The starting design was an antibody Fv that sat against helical and strand surfaces of an archaeal RelE/ParE family toxin, from a type II toxin-antitoxin system. All structures and binding outcomes here were computed, not measured.

The target: MVISQVVWSDKFRKEVTKIKDNKLKEKLQKPIENIIDSPELGKPLRYDLKGERTIYIKPYRLIYAYQGTVLYLLRFEHRKEVYK

The starting Fv: VH: DVQLQESGPSLVKPSQTLSLTCSVTGDSIENMWLSWIRKFPGNRLEYMGYVSNLGFPTYNPSLKSRISITRDTSKNQYYLDLNSVTTEDTATYYCANLALEYWGQGTLVTVSA VL: DIVLTQSPATLSVTPGNSVSLSCRASQSVGNNLHWYQQKSHESPRLLIKAASTRESGIPSRFSGSGSGTDFTLSINSVETEDFGMYFCQQGKGFIATFGGGTKLEIK

Backbone model:
Amino acid sequence: MVISQVVWSDKFRKEVTKIKDNKLKEKLQKPIENIIDSPELGKPLRYDLKGERTIYIKPYRLIYAYQGTVLYLLRFEHRKEVYK
Amino acid sequence: DVQLQESGPSLVKPSQTLSLTCSVTGDSIENMWLSWIRKFPGNRLEYMGYVSNLGFPTYNPSLKSRISITRDTSKNQYYLDLNSVTTEDTATYYCANLALEYWGQGTLVTVSA
Amino acid sequence: DIVLTQSPATLSVTPGNSVSLSCRASQSVGNNLHWYQQKSHESPRLLIKAASTRESGIPSRFSGSGSGTDFTLSINSVETEDFGMYFCQQGKGFIATFGGGTKLEIK
């Protein structure tokens, strides 16, 4: 799968701009690059009717979807230990 | 209708810093991953690096610490700085998006004493 | 580094005939292989993305095929505006690389 566009949701943009820790913000870069390279890497969410997937970026999770060559970065939120 | 336009000097002396600006219209660079590419005499293309929409750059290892890609979101511009140039840096420089779908017109930079 | 080798370096063709241009990658790039046309004094123009997907506005006489390491750009019934340089490009691993190009010229 080849991604040619990366689209930020308004929610994702707001969540990322609130990050005060620049080291954490920089740590998002490589996971996003990995998803662009291989969008199928994330685990499907349990409400996967929208095709949403998640990856873990401790202690947060990034929720995304893709269709064709477009990657959608949807949410970035603190992950509580709700699954193991 | 995203448009990119390179600007900067056409002549740079050896050992100086080559500095170029890419001005973007039709979309905010806050939503874009943005690249610099150059084409040498003889038609060899080299991908120089990019800056993400998070503001963090990644560079071609062949350019090591000589290259810097930065941006100014308030001006909707991003920049290339290439330090310590030699005649081997003579090329046409292009700005483009990450997927290389949108290219600027290119600007020829000659490095000569 | 992923090296892209294009062949032939120059391809002479009479308009109306069909041609194929080759791009071989030193390691698999999946379908992350793209084709560009560049005419004199112009910027590169994306023709084919993701090995086989034609970019909007590109004539149907252009098509791409292949995956992994071996890729082909085909031009069916070459027209006079098709002469120029053709480059393949891969984006796997984030620092893109380009092939050396094939010059398509009138025979």
């Amino acid at each position: 799968m080849v991604i040619s566009q990366v689209v930020w949701s308004d929610k994702f943009r707001k969540e990322v701009t609130k990050i005060k820790d620049n080291k954490l913000k920089e740590k998002l870069q490589k996971p996003i690059e990995n998803i662009i390279d291989s969008p199928e890497l994330g685990k499907p969410l349990r409400y996967d009717l929208k095709g949403e997937r998640t990856i873990y970026i401790k202690p947060y999770r990034l929720i995304y979807a893709y269709q064709g060559t477009v990657l959608y970065l949807l949410r970035f939120e603190h992950r509580k230990e709700v699954y193991k | 209708d995203v448009q990119l336009q390179e600007s900067g000097p056409s002549l740079v002396k050896p050992s100086q810093t080559l500095s170029l600006t890419c001005s973007v219209t039709g979309d905010s660079i806050e939503n874009m991953w943005l690249s610099w590419i150059r084409k040498f005499p003889g038609n060899r293309l080299e991908y120089m690096g990019y800056v993400s929409n998070l503001g963090f750059p990644t560079y071609n290892p062949s350019l090591k610490s000589r290259i810097s890609i930065t941006r100014d979101t308030s001006k909707n511009q991003y920049y290339l700085d290439l330090n310590s140039v030699t005649t081997e840096d003579t090329a046409t420089y292009y700005c483009a998006n990450l997927a290389l779908e949108y290219w600027g017109q290119g600007t020829l930079v000659t490095v000569s004493a | 580094d992923i090296v892209l080798t294009q062949s032939p370096a120059t391809l002479s063709v009479t308009p109306g005939n069909s041609v194929s241009l080759s791009c071989r990658a030193s390691q698999s790039v999946g379908n992350n292989l793209h084709w560009y046309q560049q005419k004199s004094h112009e910027s590169p123009r994306l023709l084919i993305k993701a090995a086989s997907t034609r970019e909007s506005g590109i004539p149907s006489r252009f098509s791409g095929s292949g995956s992994g390491t071996d890729f082909t750009l085909s031009i069916n019934s070459v027209e006079t505006e098709d002469f120029g340089m053709y480059f393949c490009q891969q984006g796997k691993g984030f620092i893109a690389t380009f092939g050396g190009g094939t010059k398509l010229e009138i025979k």

Binder residues carry H: or L: for the heavy or light chain, target residues have no prefix, and numbering is sequential along each chain.

The heavy chain supplied most of the interface. H:Trp33 lay against Ile32, Glu33 and Ile36, while CDR-H2 reached from Trp8 to the helix bearing Gln29. H:Asn31 hydrogen-bonded to Arg13, and H:Tyr50 to Glu33. This design was the first baseline, the best so far, which each step edited and was compared against.

The first step was H:Ser52Arg, at a serine that hydrogen-bonded to Gln29. Computed binding went down sharply. No reliable pose emerged, perhaps because a long arginine could not fit where a small hydroxyl had met the helix.

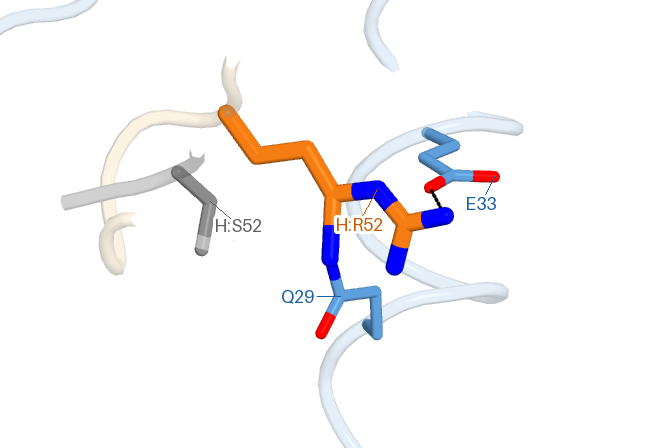
H:Ser52Arg beside Gln29 and Glu33, with the old side chain gray, the new one orange and target residues blue. Here and below, any dashes link polar atoms that lie close in one sampled model; a bond that most other predictions lack is treated as absent in the text.

H:Leu54Val shortened a CDR-H2 leucine nestled against Trp8, Lys25 and Leu28. Predicted affinity fell steeply, and the binder's placement became uncertain. Valine branches close to the backbone and probably could not reach into this largely hydrophobic patch.

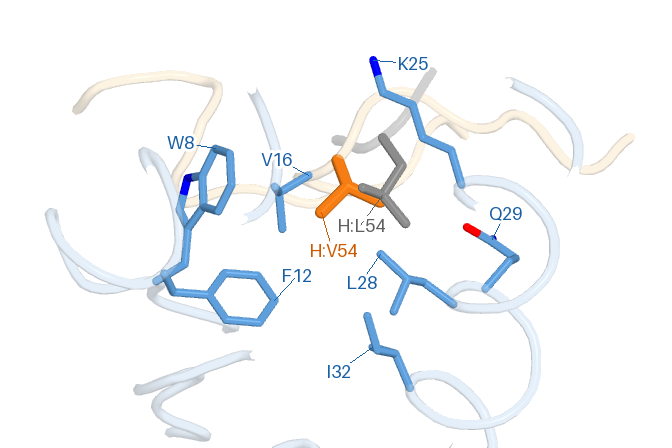
H:Leu54Val among Trp8, Lys25 and Leu28.

In CDR-L2, L:Ala50Tyr enlarged a residue that only grazed Val2. Computed binding stayed about level, and the swap was not kept. The tyrosine lay against Met1 and Val2 and hydrogen-bonded to the Met1 backbone. Elsewhere, H:Glu30 gained a salt bridge to Arg13, and H:Asn53 a hydrogen bond to the Val6 backbone. Why these additions brought no benefit was unclear.

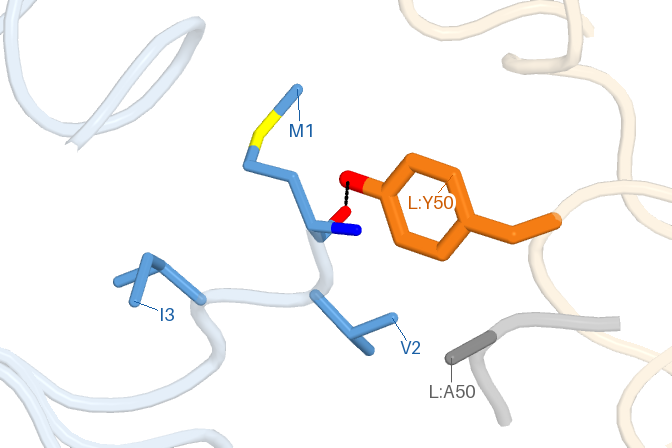
L:Ala50Tyr beside Met1, Val2 and Ile3.

H:Leu54Ile/L:Phe94Ala changed the leucine on Trp8, Lys25 and Leu28 and removed a CDR-L3 ring from Glu33 and Ile36. The pair badly underperformed in silico, with no dependable pose. Altered branching, lost hydrophobic surface or both could have been responsible.

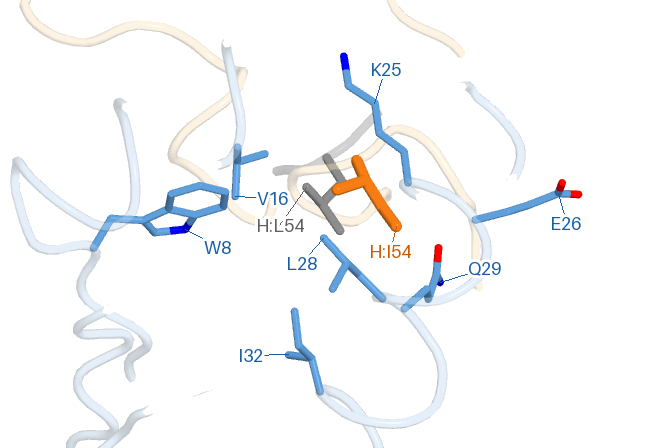
H:Leu54Ile among Trp8, Lys25 and Leu28.

H:Trp33Ile/H:Leu54Pro replaced that same leucine along with the tryptophan covering Ile32, Glu33 and Ile36. The modelled interface deteriorated severely, leaving no trustworthy contacts to inspect. Isoleucine lacks tryptophan's broad face and proline constrains a loop, so either was a plausible cause.

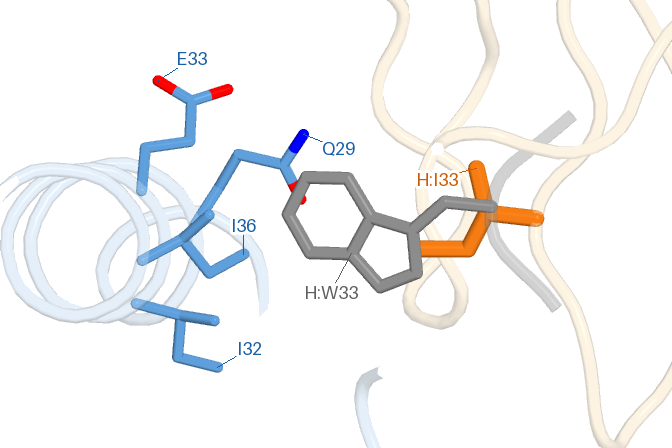
H:Trp33Ile laid onto the baseline pose, near Ile32, Glu33 and Ile36.

In CDR-H3, H:Ala99Gly removed a methyl group that rested on Ser4. Predicted affinity rose, and this became the baseline. Glycine hardly met Ser4, but neighboring H:Leu98 now pressed against it. The extra room or backbone freedom may have let the loop settle closer.

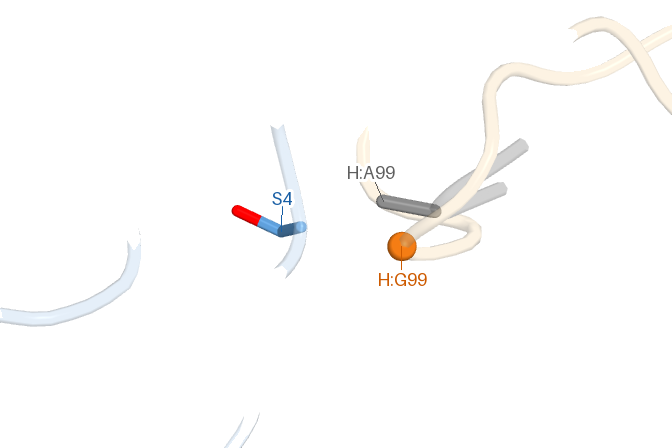
H:Ala99Gly next to Ser4.

H:Phe56Val/L:Asn31Lys altered a phenylalanine lying across Lys25, Glu26 and Gln29, and an asparagine that brushed Met1 and Val2. Computed binding went down a long way. Valine kept the same partners, including a backbone hydrogen bond to Gln29, while lysine found no lasting contact. Losing the ring's surface may have mattered, though the pairing left that open.

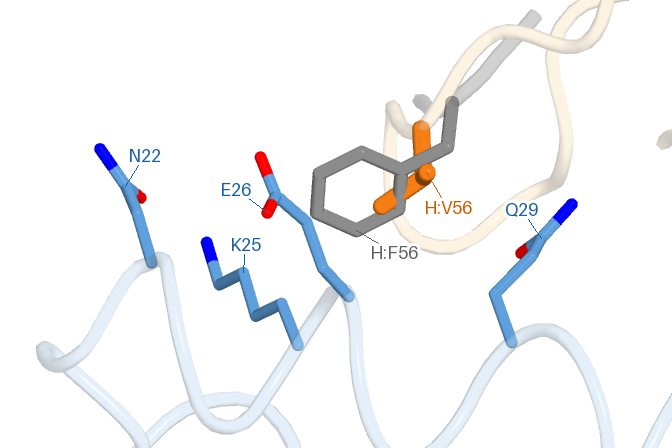
H:Phe56Val beside Lys25, Glu26 and Gln29.

H:Leu98Glu/L:Ala50Ile changed the leucine on Ser4 and Ile36 and the alanine at the edge of Val2. Predicted affinity fell heavily, and no convincing pose remained. Burying a charge beside Ile36 was a likely cost, although the isoleucine could also have contributed.

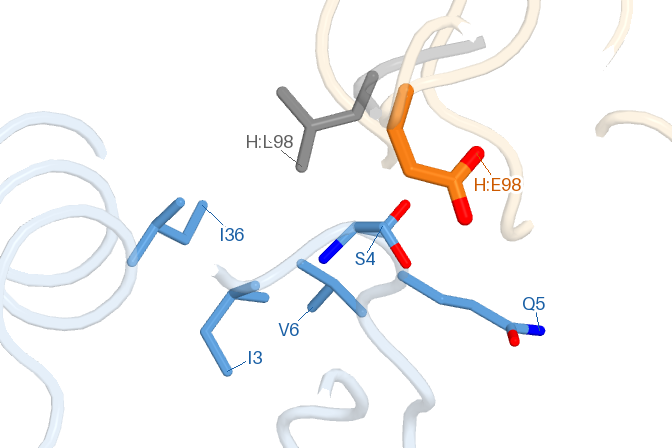
H:Leu98Glu laid onto the baseline pose, near Ile3, Ser4 and Ile36.

H:Phe56Leu then changed only the ring spanning Lys25, Glu26 and Gln29. It underperformed the baseline in silico by a wide margin. Leucine retained those partners and the backbone hydrogen bond, and L:Asn32 gained contact with Met1, so the contacts alone did not explain the drop. A flat aromatic face probably covered these long side chains better than leucine or valine could.

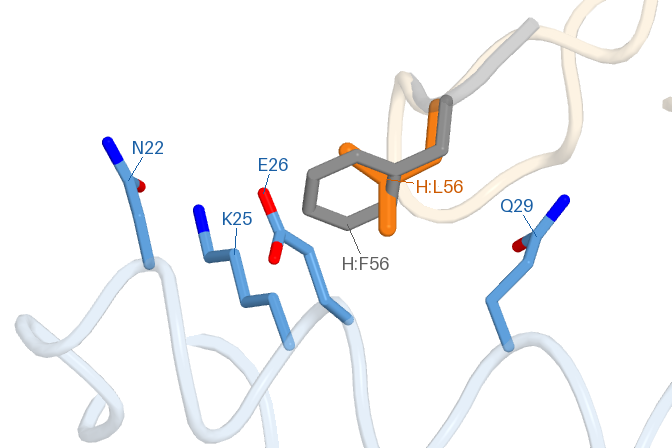
H:Phe56Leu beside Lys25, Glu26 and Gln29.

In CDR-L3, L:Gly93Tyr replaced a glycine that skimmed Asp37. The modelled interface deteriorated greatly. The tyrosine made no consistent contact, though L:Asn32 again met Met1. The loop may have needed a backbone shape that glycine adopts more easily.

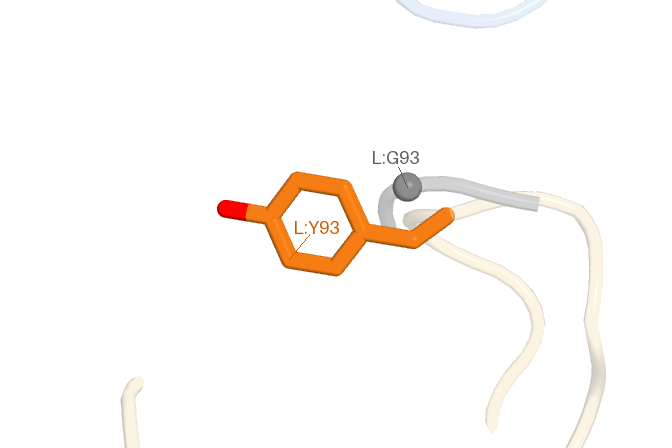
L:Gly93Tyr, with no target residue near enough to draw.

H:Gly99Thr put a branched side chain on the glycine that lightly touched Ser4. Computed binding went down sharply. Threonine packed against Ser4, but H:Leu98 lost that contact and L:Lys49 came away from Thr69. Like the original alanine, it seemed to keep the leucine from settling in.

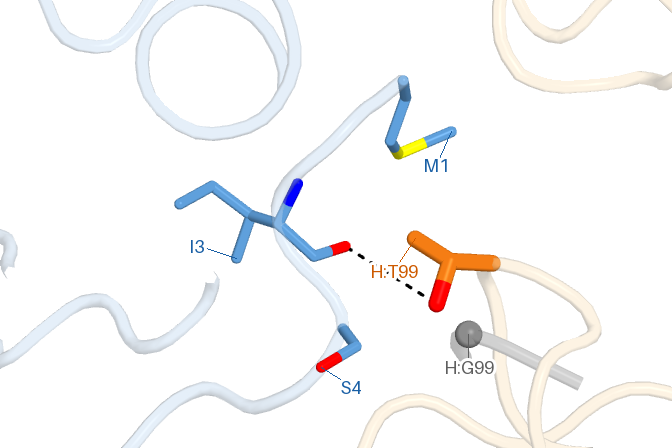
H:Gly99Thr near Met1, Ile3 and Ser4.

In CDR-L1, L:Asn32His/L:His34Met replaced an asparagine glancing off Val2 and Asp37 and a histidine resting on Val2. Predicted affinity fell. L:His32 took over the Val2 contact, L:Met34 scarcely reached Met1, and the L:Gly93 backbone gained a hydrogen bond to Asp37. These exchanges offered no clear explanation.

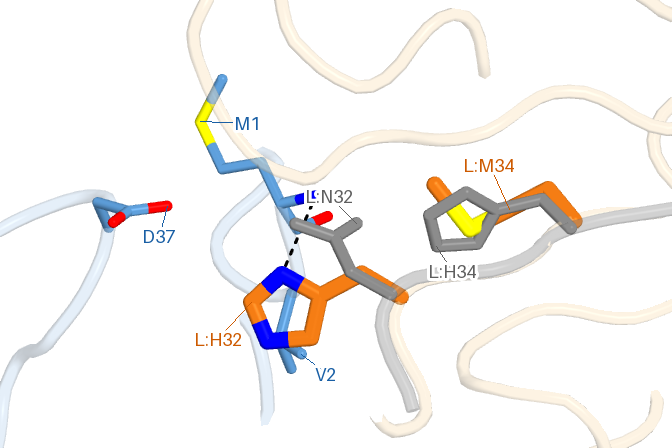
L:Asn32His/L:His34Met beside Met1, Val2 and Asp37.

H:Asn53Gln lengthened a CDR-H2 amide that leaned on Trp8. The swap outperformed the baseline in silico and was carried forward. Glutamine packed against Val6 and Trp8 and hydrogen-bonded to both, reaching Val6 through that residue's backbone. H:Tyr50 also gained packing on Glu33, and the L:Gly93 backbone bonded to Asp37. The extra methylene apparently brought the amide within better reach of the strand.

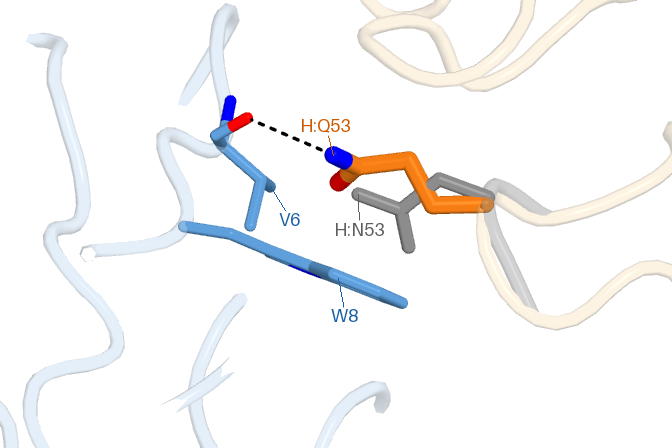
H:Asn53Gln beside Val6 and Trp8.

H:Leu54Met/H:Glu101Leu changed the leucine on Trp8, Lys25 and Leu28 and a glutamate hydrogen-bonded to Ser4. Computed binding went down. Methionine kept Trp8 and Leu28 but traded Lys25 for Gln29, H:Leu101 had no stable partner, and L:His34 left Val2. Either the shifted packing or the missing hydrogen bond could have accounted for the decline.

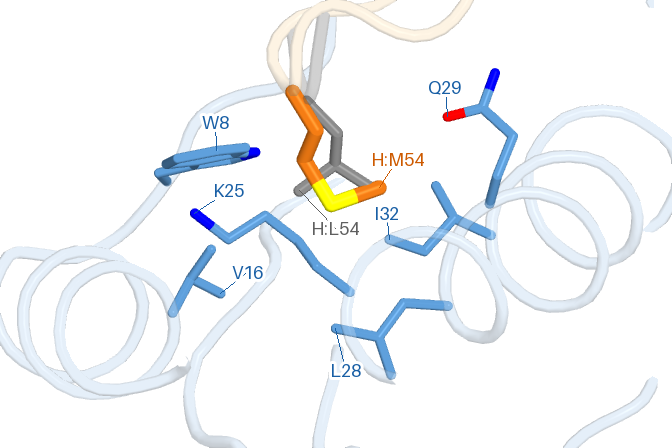
H:Leu54Met among Trp8, Lys25, Leu28 and Gln29.

L:Gly91Ala/L:Phe94Ile edited CDR-L3 at a glycine just touching Asp37 and the ring on Glu33 and Ile36. The modelled interface improved, and both swaps joined the baseline. Alanine packed against Met1 and formed a backbone-to-backbone hydrogen bond with it, while isoleucine kept the ring's partners and L:His34 lost Val2. Securing the target's N-terminus may have helped, but neither swap was tested alone.

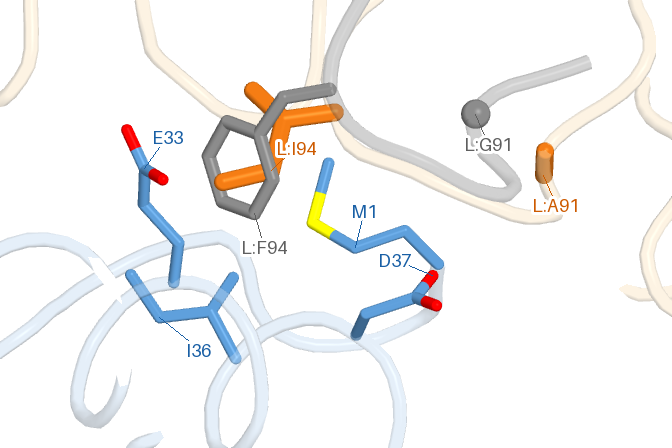
L:Gly91Ala/L:Phe94Ile near Met1, Glu33, Ile36 and Asp37.

H:Phe56Arg/H:Thr58His replaced the ring over Lys25, Glu26 and Gln29 and a threonine that by then hydrogen-bonded to Glu33. Predicted affinity fell far below the baseline, and the binder could not be placed reliably. This fitted a need for the ring, though losing the threonine may also have hurt.

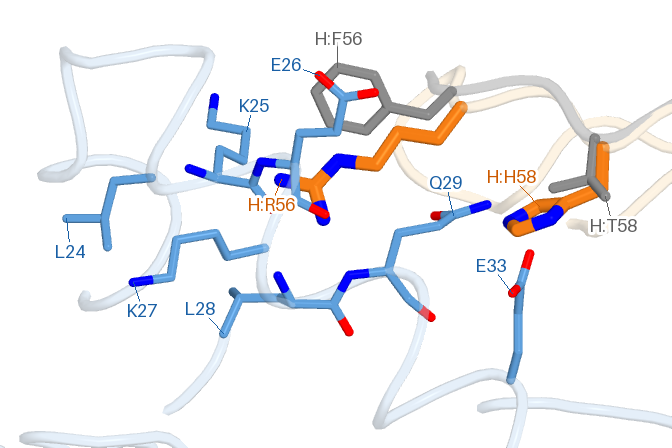
H:Phe56Arg/H:Thr58His laid onto the baseline pose, near Lys25, Glu26, Gln29 and Glu33.

The best design overall was H:Asn53Gln/H:Ala99Gly/L:Gly91Ala/L:Phe94Ile. It far outperformed the start in silico, with a confidently predicted interface.

Its sequence: VH: DVQLQESGPSLVKPSQTLSLTCSVTGDSIENMWLSWIRKFPGNRLEYMGYVSQLGFPTYNPSLKSRISITRDTSKNQYYLDLNSVTTEDTATYYCANLGLEYWGQGTLVTVSA VL: DIVLTQSPATLSVTPGNSVSLSCRASQSVGNNLHWYQQKSHESPRLLIKAASTRESGIPSRFSGSGSGTDFTLSINSVETEDFGMYFCQQAKGIIATFGGGTKLEIK

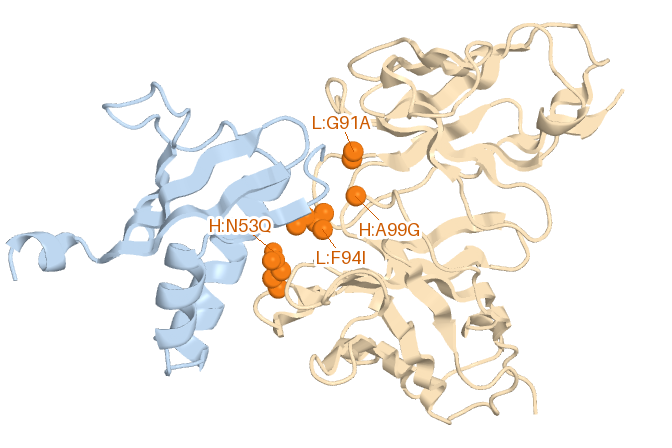
The whole final complex, with the target pale blue, the binder pale orange and side chains changed from the start as orange spheres.

For this target, the predictions favored a hydrophobic core with closely matched shapes: leucine at H:54 against Trp8 and Leu28, and an aromatic ring at H:56 across Lys25, Glu26 and Gln29. H:Trp33, H:Leu98 and L:Ile94 surrounded Ile36, although those positions were changed only in paired swaps.

Around that core, they favored polar groups of suitable length, with a small serine at H:52 for Gln29 and a longer glutamine at H:53 for the Val6 backbone. The best model also held hydrogen bonds from H:Asn31 to Arg13, H:Tyr50 and H:Thr58 to Glu33, H:Glu101 to Ser4, and L:Ala91 to Met1. Glycine was preferred at H:99 and L:93.

The predictions argued against adding bulk at H:52, H:99 or L:93, shortening H:Leu54, removing the ring at H:56 and, less certainly, placing a charge at H:98. Extra contacts alone did not guarantee higher predicted affinity, and the gains came from modest changes in size beside an intact core.